**Client:** How does a binder cover a stretch of greasy side chains while satisfying the polar groups around them? My target is a tail assembly chaperone from Hungatella: MNYDLDEENVKVEPSVNGEEAMKKKRAPFAYWNVGGKEHKLKLTTSVICQLEDKYKCNLLNILQNSGGMPPLAIMLSITQGAMKTWEHGVKYTDVQEMFDKYCEEGGTQLSFMTDVLMPIYSVSGFFSEDQQTEMDRKLEEVKDVM

The starting minibinder has 76 residues: QNEEERELEEALLEMFQEFQEDFQEEIDEILSSSDDDDFSDETQAALQQIFFDFFLAMRKFAVKFKKRLKRLRRRQ

Folding the sequences together gives this model.
């Protein structure tokens, strides 16, 4: 199985961005902070379809069938796919190098799954808007209980 | 440094595995009790709700674990 998404065949319209205001971190995106940079993450429909065709299963089933934590190669492939929404030229090997740096900075495969991968699923259309709102509310309640 | 941190990570992973086992049992129960049409809208909606509940539970535990880890590191 080839895990990379290095091909440039997906036409991504470059109308994004500028100085989008990240004023209150309410934007519906996931993020990966590594190497002193914040990488914005969200899967587009096109990329989801590519991943599902590659793995021959629904991406939800990957979490479901992995006994708690997917193989690293799959987690990084999904993350590459989510990163390509803004960083169009990112290679799978770049993501592997970023993961090595993440580990040097104290990260683990487990923390990657909980802090990076699961938020990608939360923001990429796998749940209804009401479910996303409820999830955000419930998670904020847990964070406020210190 | 961290034997306590490692124990917390192991506990989180064990809890995720228990959630996965419970989740899989619920999925199997729905699929085994379904009629011959396993792809009905009702069955798909039930499976989706079960996955949402499982996913939310996992995320809530991850938040609690991260808070405990941060507190442990500050005390050290």
């Amino acid at each position: 199985m080839n895990y990379d998404l290095d091909e440039e065949n997906v036409k991504v319209e470059p109308s994004v961005n500028g100085e989008e205001a990240m004023k209150k971190k309410r934007a519906p995106f996931a993020y990966w902070n590594v190497g002193g940079k914040e990488h914005k993450l969200k899967l587009t429909t096109s990329v989801i379809c590519q991943l599902e065709d590659k793995y021959k299963c629904n991406l939800l089933n990957i979490l479901q069938n992995s006994g708690g934590m997917p193989p690293l190669a799959i987690m990084l492939s999904i993350t590459q796919g989510a990163m390509k929404t803004w960083e169009h030229g990112v290679k799978y090997t770049d993501v592997q190098e970023m993961f090595d740096k993440y580990c040097e900075e104290g990260g683990t495969q487990l923390s990657f799954m909980t802090d990076v991968l699961m938020p990608i699923y939360s923001v990429s259309g796998f749940f209804s808007e009401d479910q996303q709102t409820e999830m955000d509310r419930k998670l904020e309640e847990v964070k406020d209980v210190m | 440094q961290n034997e306590e941190e490692r124990e917390l990570e192991e506990a989180l992973l064990e809890m995720f595995q228990e959630f996965q086992e419970d989740f899989q049992e619920e999925i199997d129960e729905i699929l085994s009790s379904s009629d011959d049409d396993d792809f009905s809208d009702e069955t798909q909606a039930a499976l989706q709700q079960i996955f949402f509940d499982f996913f939310l539970a996992m995320r809530k535990f991850a938040v609690k674990f991260k808070k405990r880890l941060k507190r442990l590191r500050r005390r050290q």

**Consultant:** It needs both nonpolar packing and polar partners. The binder's first helix sets Leu12 and Phe16 against target Leu110. Its second lays Phe51, Phe52, Phe55 and Leu56 across target Leu63, Phe127 and Met135, while Lys66 pairs with target Asp115. All structures and outcomes here are computed, not measured.

**Client:** What does swapping the binder's phenylalanine 16 to glutamine do?

**Consultant:** It is predicted to impair binding. The ring lies against target Leu110, Met113 and Thr114; glutamine keeps only Met113 and hydrogen-bonds to the Gly67 backbone. That bond probably cannot replace a large nonpolar surface.

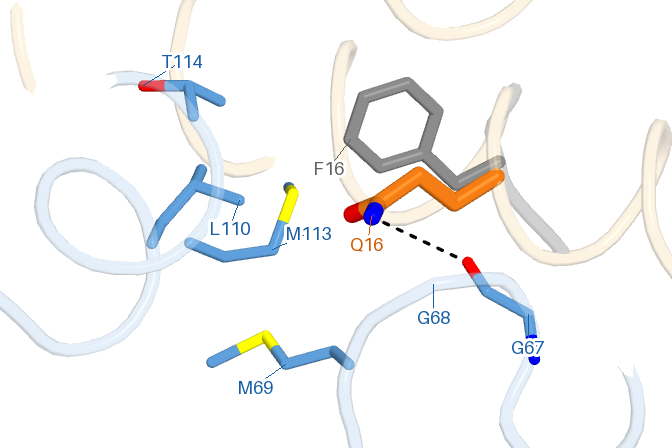
Phenylalanine 16 (gray) to glutamine (orange), near target Gly67, Leu110 and Met113 (blue). These views use one predicted model apiece and draw its polar contacts as dashes; the description keeps to bonds found in a majority of the models.

**Client:** And phenylalanine 16 to tyrosine?

**Consultant:** It ranks about level, so the parent stays. Tyrosine also leaves target Leu110 and Thr114, resting on Gly68 and Met113. A large ring may matter more than its exact partners.

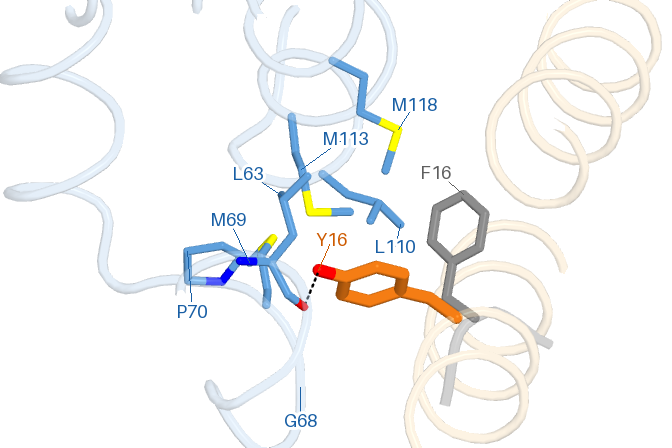
Phenylalanine 16 to tyrosine, near target Gly68 and Met113.

**Client:** In the second helix, phenylalanine 52 to glutamate?

**Consultant:** This mutant underperforms in silico. Glutamate keeps target Phe127 and hydrogen-bonds to Gln131, but loses the ring's contacts with Glu134 and Met135. A negative charge near Glu134 is plausibly unwelcome.

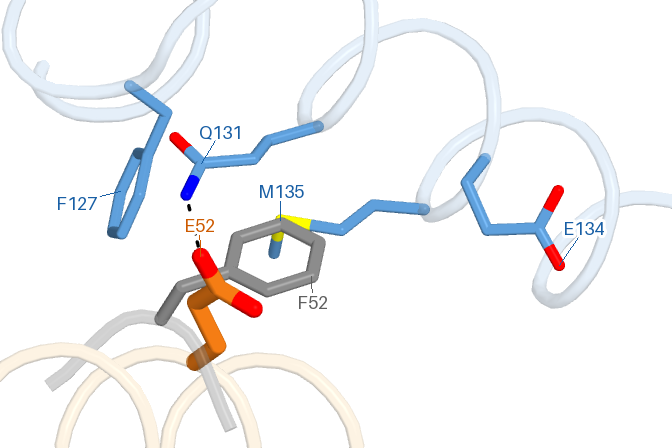
Phenylalanine 52 to glutamate, near target Gln131 and Glu134.

**Client:** Leucine 56 to arginine?

**Consultant:** It ranks far worse. Leucine nestles against target Met135, Lys138 and Leu139, whereas the mutant cannot be placed reliably. A positive charge presumably suits neither the greasy neighbors nor the lysine.

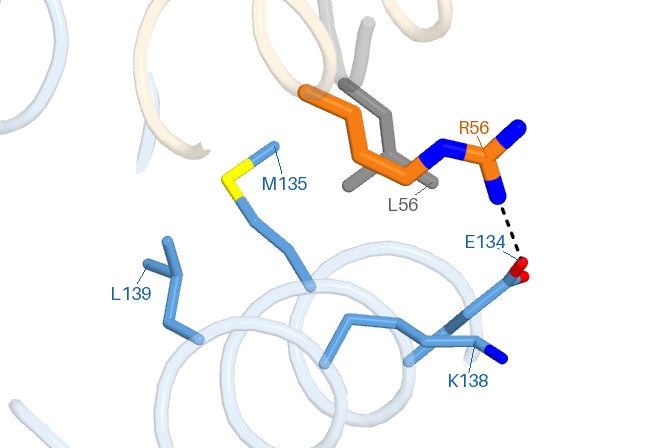
Leucine 56 to arginine, near target Met135, Lys138 and Leu139.

**Client:** What about phenylalanine 52 to leucine?

**Consultant:** Predicted binding is essentially unchanged, and the swap is not kept. Leucine holds target Phe127 and Gln131 and gives up Glu134 and Met135, just as glutamate does. That points to charge as glutamate's likely problem.

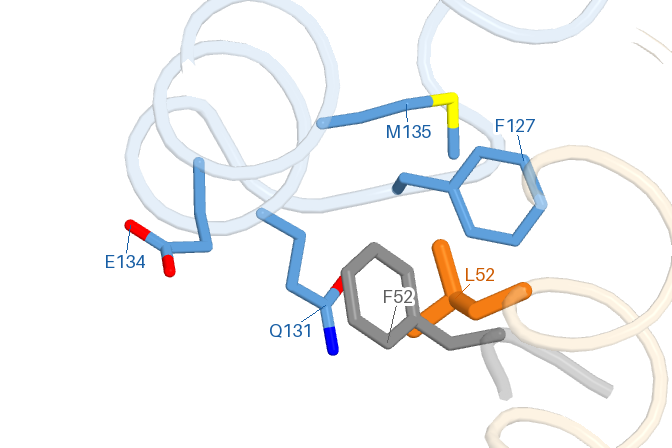
Phenylalanine 52 to leucine, near target Phe127 and Gln131.

**Client:** Glutamine 17 to methionine, with phenylalanine 55 to tyrosine?

**Consultant:** The pair ranks worse. Position 17 loses only a faint touch on target Gly67. Tyr55 stays among target Leu63, Met118, Tyr121 and Phe127 but loses Ser122 and Met135. Its hydroxyl may fit this nonpolar pocket poorly, though neither swap is isolated.

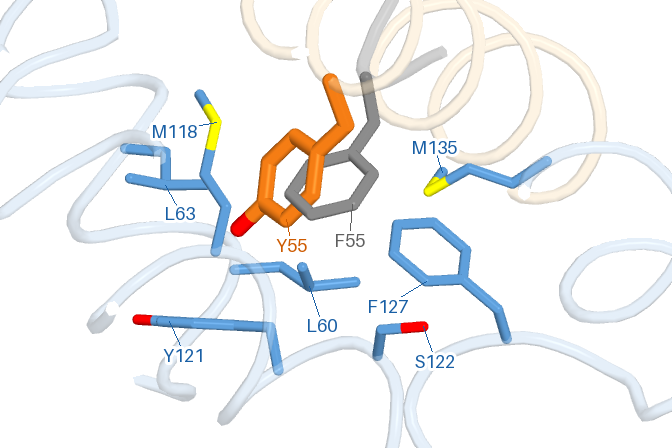
Phenylalanine 55 to tyrosine, near target Met118, Tyr121 and Phe127.

**Client:** Lysine 60 to tyrosine?

**Consultant:** It is predicted to improve binding and becomes the parent. Either side chain leans on target Val142, so that contact alone does not explain the gain. Elsewhere, binder Gln48 and Gln49 gain hydrogen bonds to target Gln131, and binder Glu9 reaches target Leu110.

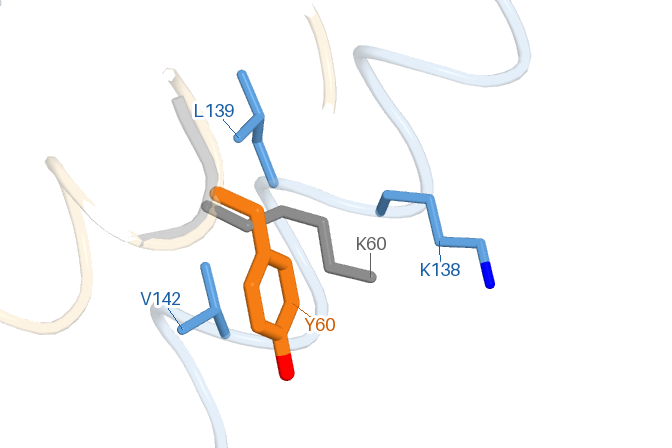
Lysine 60 to tyrosine, near target Val142.

**Client:** Now glutamate 9 to arginine, phenylalanine 51 to leucine, phenylalanine 55 to tyrosine and lysine 67 to glutamate?

**Consultant:** Together they rank far worse, and the binder shifts. Arg9 loses target Leu110, Leu51 loses target Phe127, and Tyr55 loses target Met135. Glu67 cannot donate lysine's hydrogen bonds to the target backbone at Val142 and Lys143. The blame may be shared.

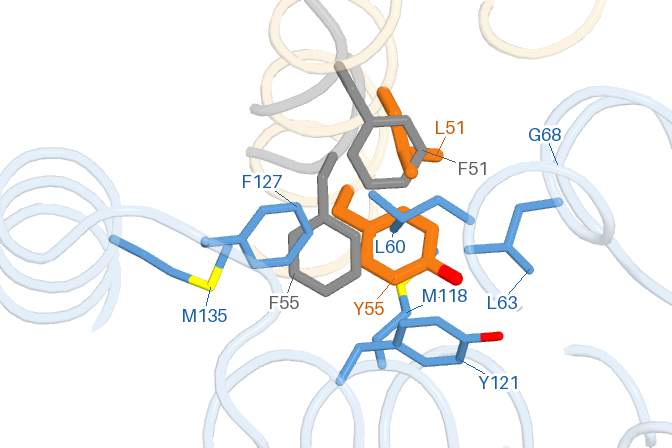
Phenylalanine 55 to tyrosine and phenylalanine 51 to leucine, near target Leu63 and Phe127.

**Client:** Arginine 71 to glutamine?

**Consultant:** The ranking hardly moves, and the parent stands. Arginine hydrogen-bonds to the backbone of target Met146, while glutamine finds no lasting partner. This contact at the target's tip seems dispensable.

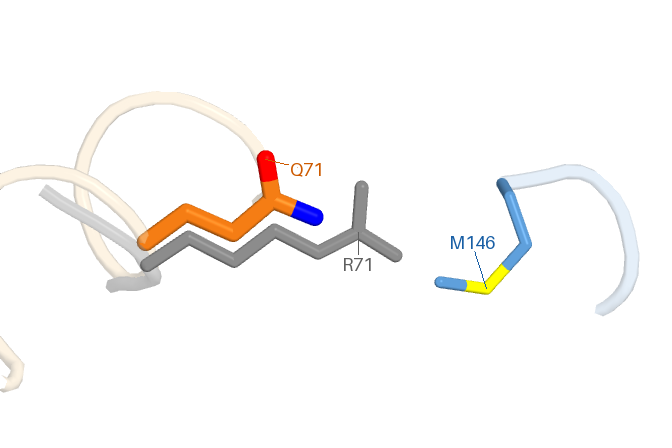
Arginine 71 to glutamine, near target Met146.

**Client:** Back in the first helix, glutamine 20 to alanine?

**Consultant:** It ties in silico and is not adopted. Alanine still meets target Gly67 but drops a hydrogen bond to the Gln64 backbone. Such a bond may offer little over bonding to water.

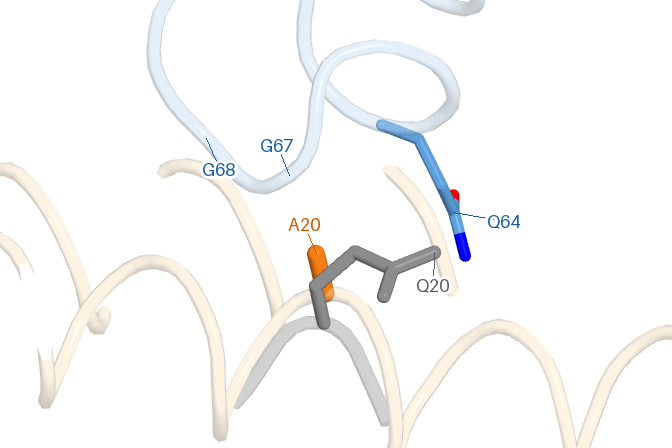
Glutamine 20 to alanine, near target Gln64 and Gly67.

**Client:** That swap again, plus phenylalanine 51 to glutamine, phenylalanine 52 to tyrosine and arginine 74 to alanine?

**Consultant:** This ranks alongside the parent, which stays. Ala20 behaves as before, and position 74 is off the interface. Gln51 trades target Leu63 and Phe127 for a hydrogen bond to Asn61. Tyr52 keeps the ring's contacts and adds hydrogen bonds to target Gln131, Glu134 and Met135. Gains and losses may cancel.

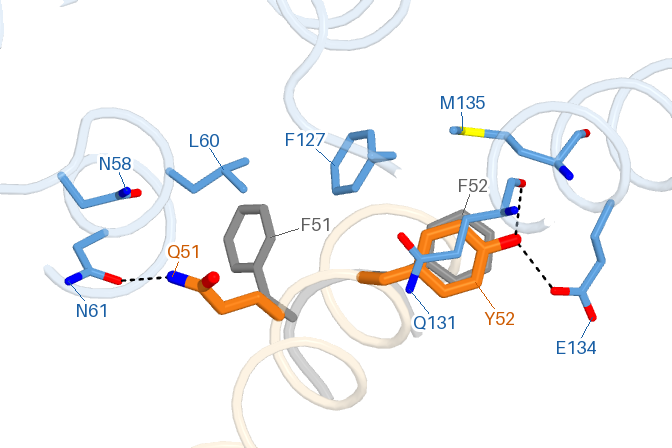
Phenylalanine 52 to tyrosine and phenylalanine 51 to glutamine, near target Asn61 and Glu134.

**Client:** Glutamine 17 to arginine, with phenylalanine 23 to alanine?

**Consultant:** This mutant outperforms in silico, and both swaps enter the parent. Gln17 only brushes target Gly67, whereas the longer arginine lies against it and hydrogen-bonds to its backbone. Position 23 grazes target Gln64 either way. A closer fit to the glycine loop may help, but the credit cannot be divided.

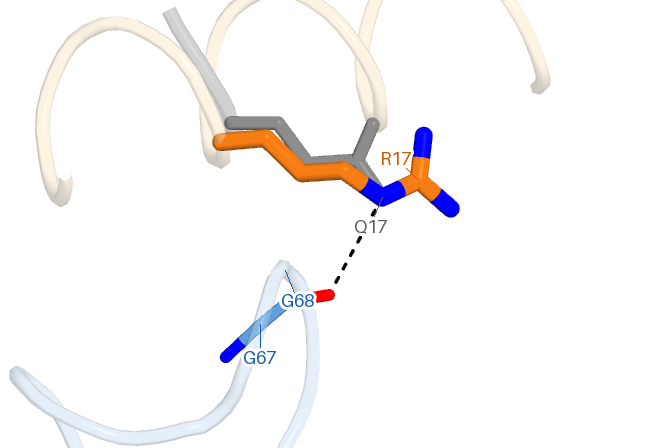
Glutamine 17 to arginine, near target Gly67 and Gly68.

**Client:** Glutamate 9 to serine, glutamine 48 to isoleucine, phenylalanine 51 to leucine and phenylalanine 52 to histidine?

**Consultant:** They are predicted to impair binding severely. Ser9 nearly leaves target Leu110, and Ile48 cannot form glutamine's hydrogen bonds to target Phe126 and Gln131. Leu51 adds target Gln64, but His52 loses target Glu134 and Met135. Any of these changes could contribute.

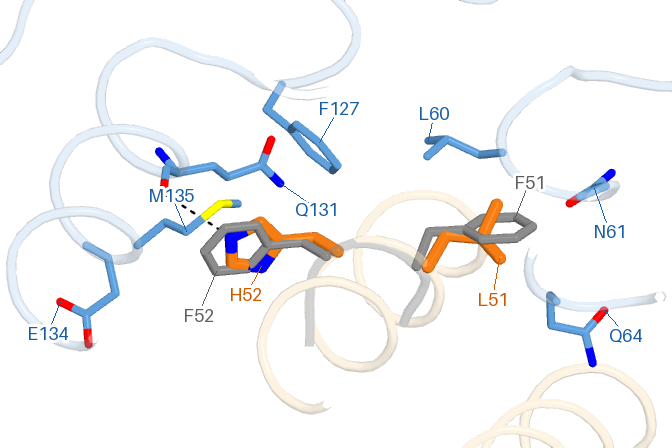
Phenylalanine 52 to histidine and phenylalanine 51 to leucine, near target Leu60 and Gln131.

**Client:** Phenylalanine 55 to aspartate, with leucine 56 to serine?

**Consultant:** The mutant ranks far worse, with no dependable docking arrangement. The original pair covers target Leu63, Met118, Phe127 and Met135, among others. Small polar side chains probably cannot fill that space, and burying a charge is costly.

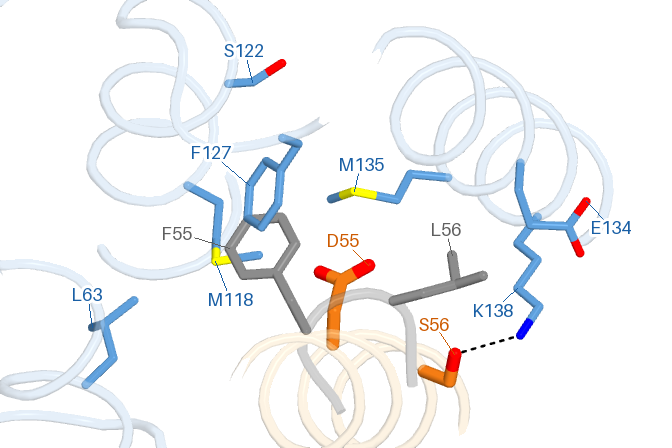
Phenylalanine 55 to aspartate and leucine 56 to serine, near target Met118 and Met135.

**Client:** Glutamine 24 to isoleucine?

**Consultant:** Predicted binding holds steady, and the parent remains. A hydrogen bond to target Gln64 gives way to glancing contact with Gln64 and Asn65, so that bond appears optional.

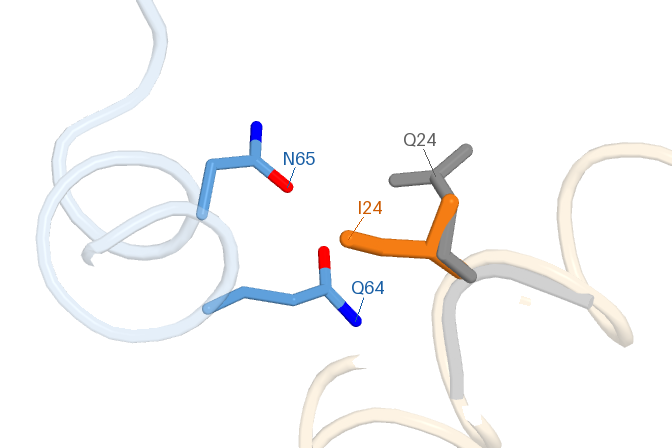
Glutamine 24 to isoleucine, near target Gln64 and Asn65.

**Client:** Phenylalanine 52 to leucine, this time with lysine 66 to methionine?

**Consultant:** It underperforms badly in silico. Leu52 again loses target Glu134 and Met135, and uncharged Met66 forfeits the salt bridge to target Asp115. Since leucine alone is tolerated, the bridge is the likelier cause, although that comparison involves an earlier parent.

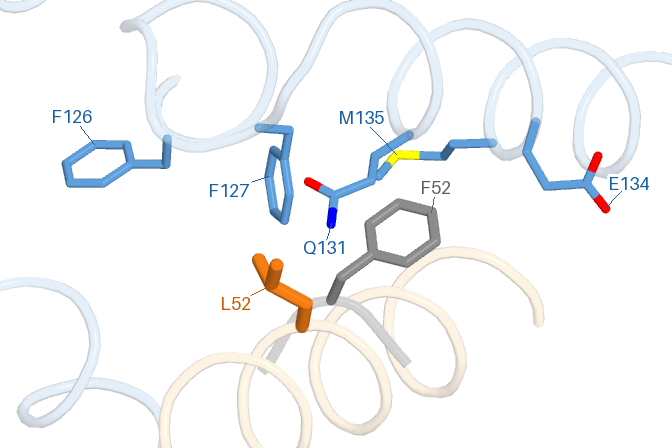
Phenylalanine 52 to leucine, near target Phe127 and Met135.

**Client:** Phenylalanine 16 to tryptophan, glutamine 20 to alanine, leucine 47 to isoleucine and phenylalanine 65 to tyrosine?

**Consultant:** The set ranks better and becomes the parent. Trp16 retains target Gly68, Leu110, Met113 and Thr114 and adds Met118, while Tyr65 newly reaches target Leu110. Ala20 sheds glutamine's hydrogen bonds but sits against target Gln64 and Gly67; position 47 stays off the interface. Broader aromatic coverage may explain the gain, though no swap is isolated here.

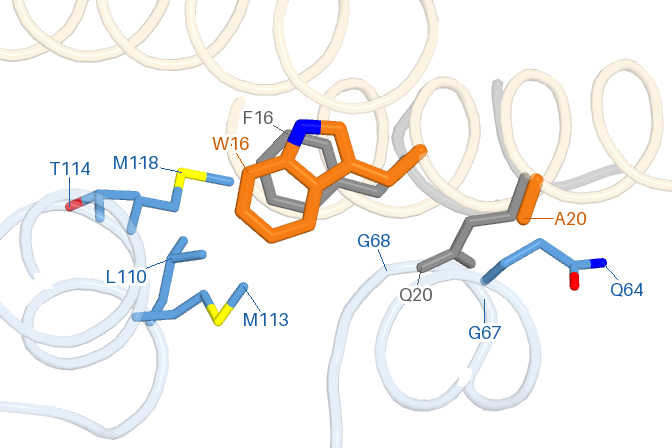
Phenylalanine 16 to tryptophan and glutamine 20 to alanine, near target Gln64, Met113 and Met118.

**Client:** Glutamate 9 to tyrosine, with tryptophan 16 to histidine?

**Consultant:** That is predicted to impair binding sharply. Position 9 keeps target Leu110, but His16 merely skims target Gly67, Gly68 and Met113. The smaller, more polar ring is the probable culprit, though tyrosine is not cleared.

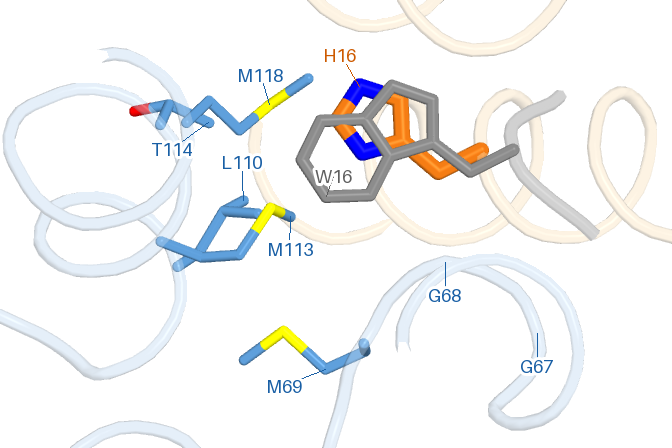
Tryptophan 16 to histidine, near target Gly68, Leu110 and Met113.

**Client:** Phenylalanine 52 to arginine, with phenylalanine 55 to leucine?

**Consultant:** It ranks far worse and yields no trustworthy complex. Both parent rings press on target Phe127 and Met135, so removing them while adding a charge plausibly undoes the central packing.

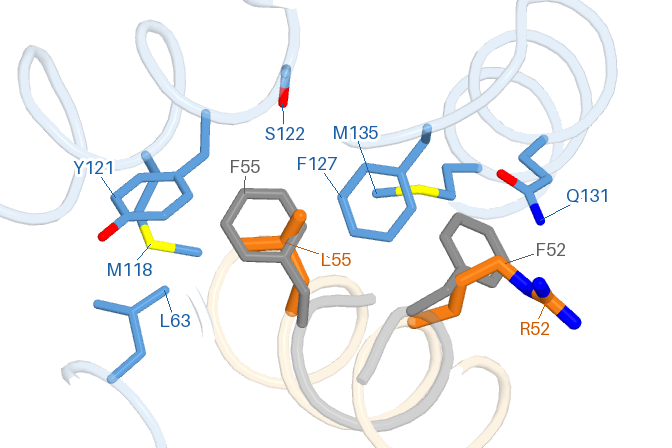
Phenylalanine 55 to leucine and phenylalanine 52 to arginine, near target Phe127 and Met135.

**Client:** Which design comes out best?

**Consultant:** The parent carrying Trp16, Arg17, Ala20, Ala23, Ile47, Tyr60 and Tyr65 ranks far better than the start, with a confidently predicted interface. Its sequence is: QNEEERELEEALLEMWREFAEDAQEEIDEILSSSDDDDFSDETQAAIQQIFFDFFLAMRYFAVKYKKRLKRLRRRQ

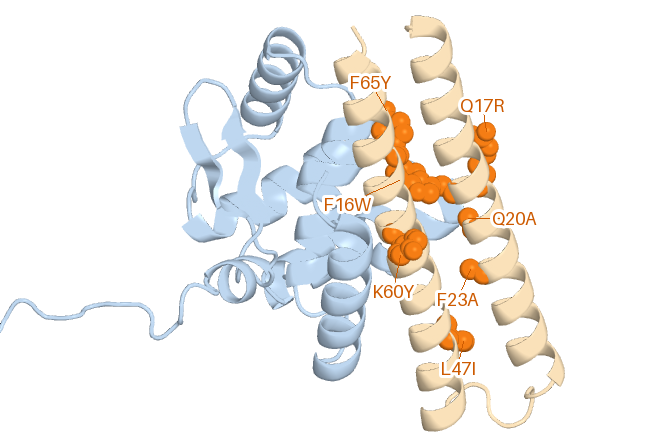
The final complex, with the target pale blue, the binder pale orange and changed side chains as orange spheres.

**Client:** So what does this target want?

**Consultant:** The predictions favor a nonpolar core on the binder's second helix: Phe55 among target Leu63, Met118 and Phe127, Leu56 on target Met135, and phenylalanine at 52, where leucine and perhaps tyrosine also serve. On the first helix, they favor a large aromatic ring at 16, tryptophan in the best design.

Around that core, they favor Tyr60 by target Val142 and, on evidence from combined swaps, Lys66 facing target Asp115, Gln48 as a hydrogen-bonding partner, and Arg17 and Tyr65. Hydrogen bonds from binder positions 20, 24 and 71 look expendable. They disfavor charge at 52, 55 or 56, smaller polar side chains at 16, and probably even an added hydroxyl at 55.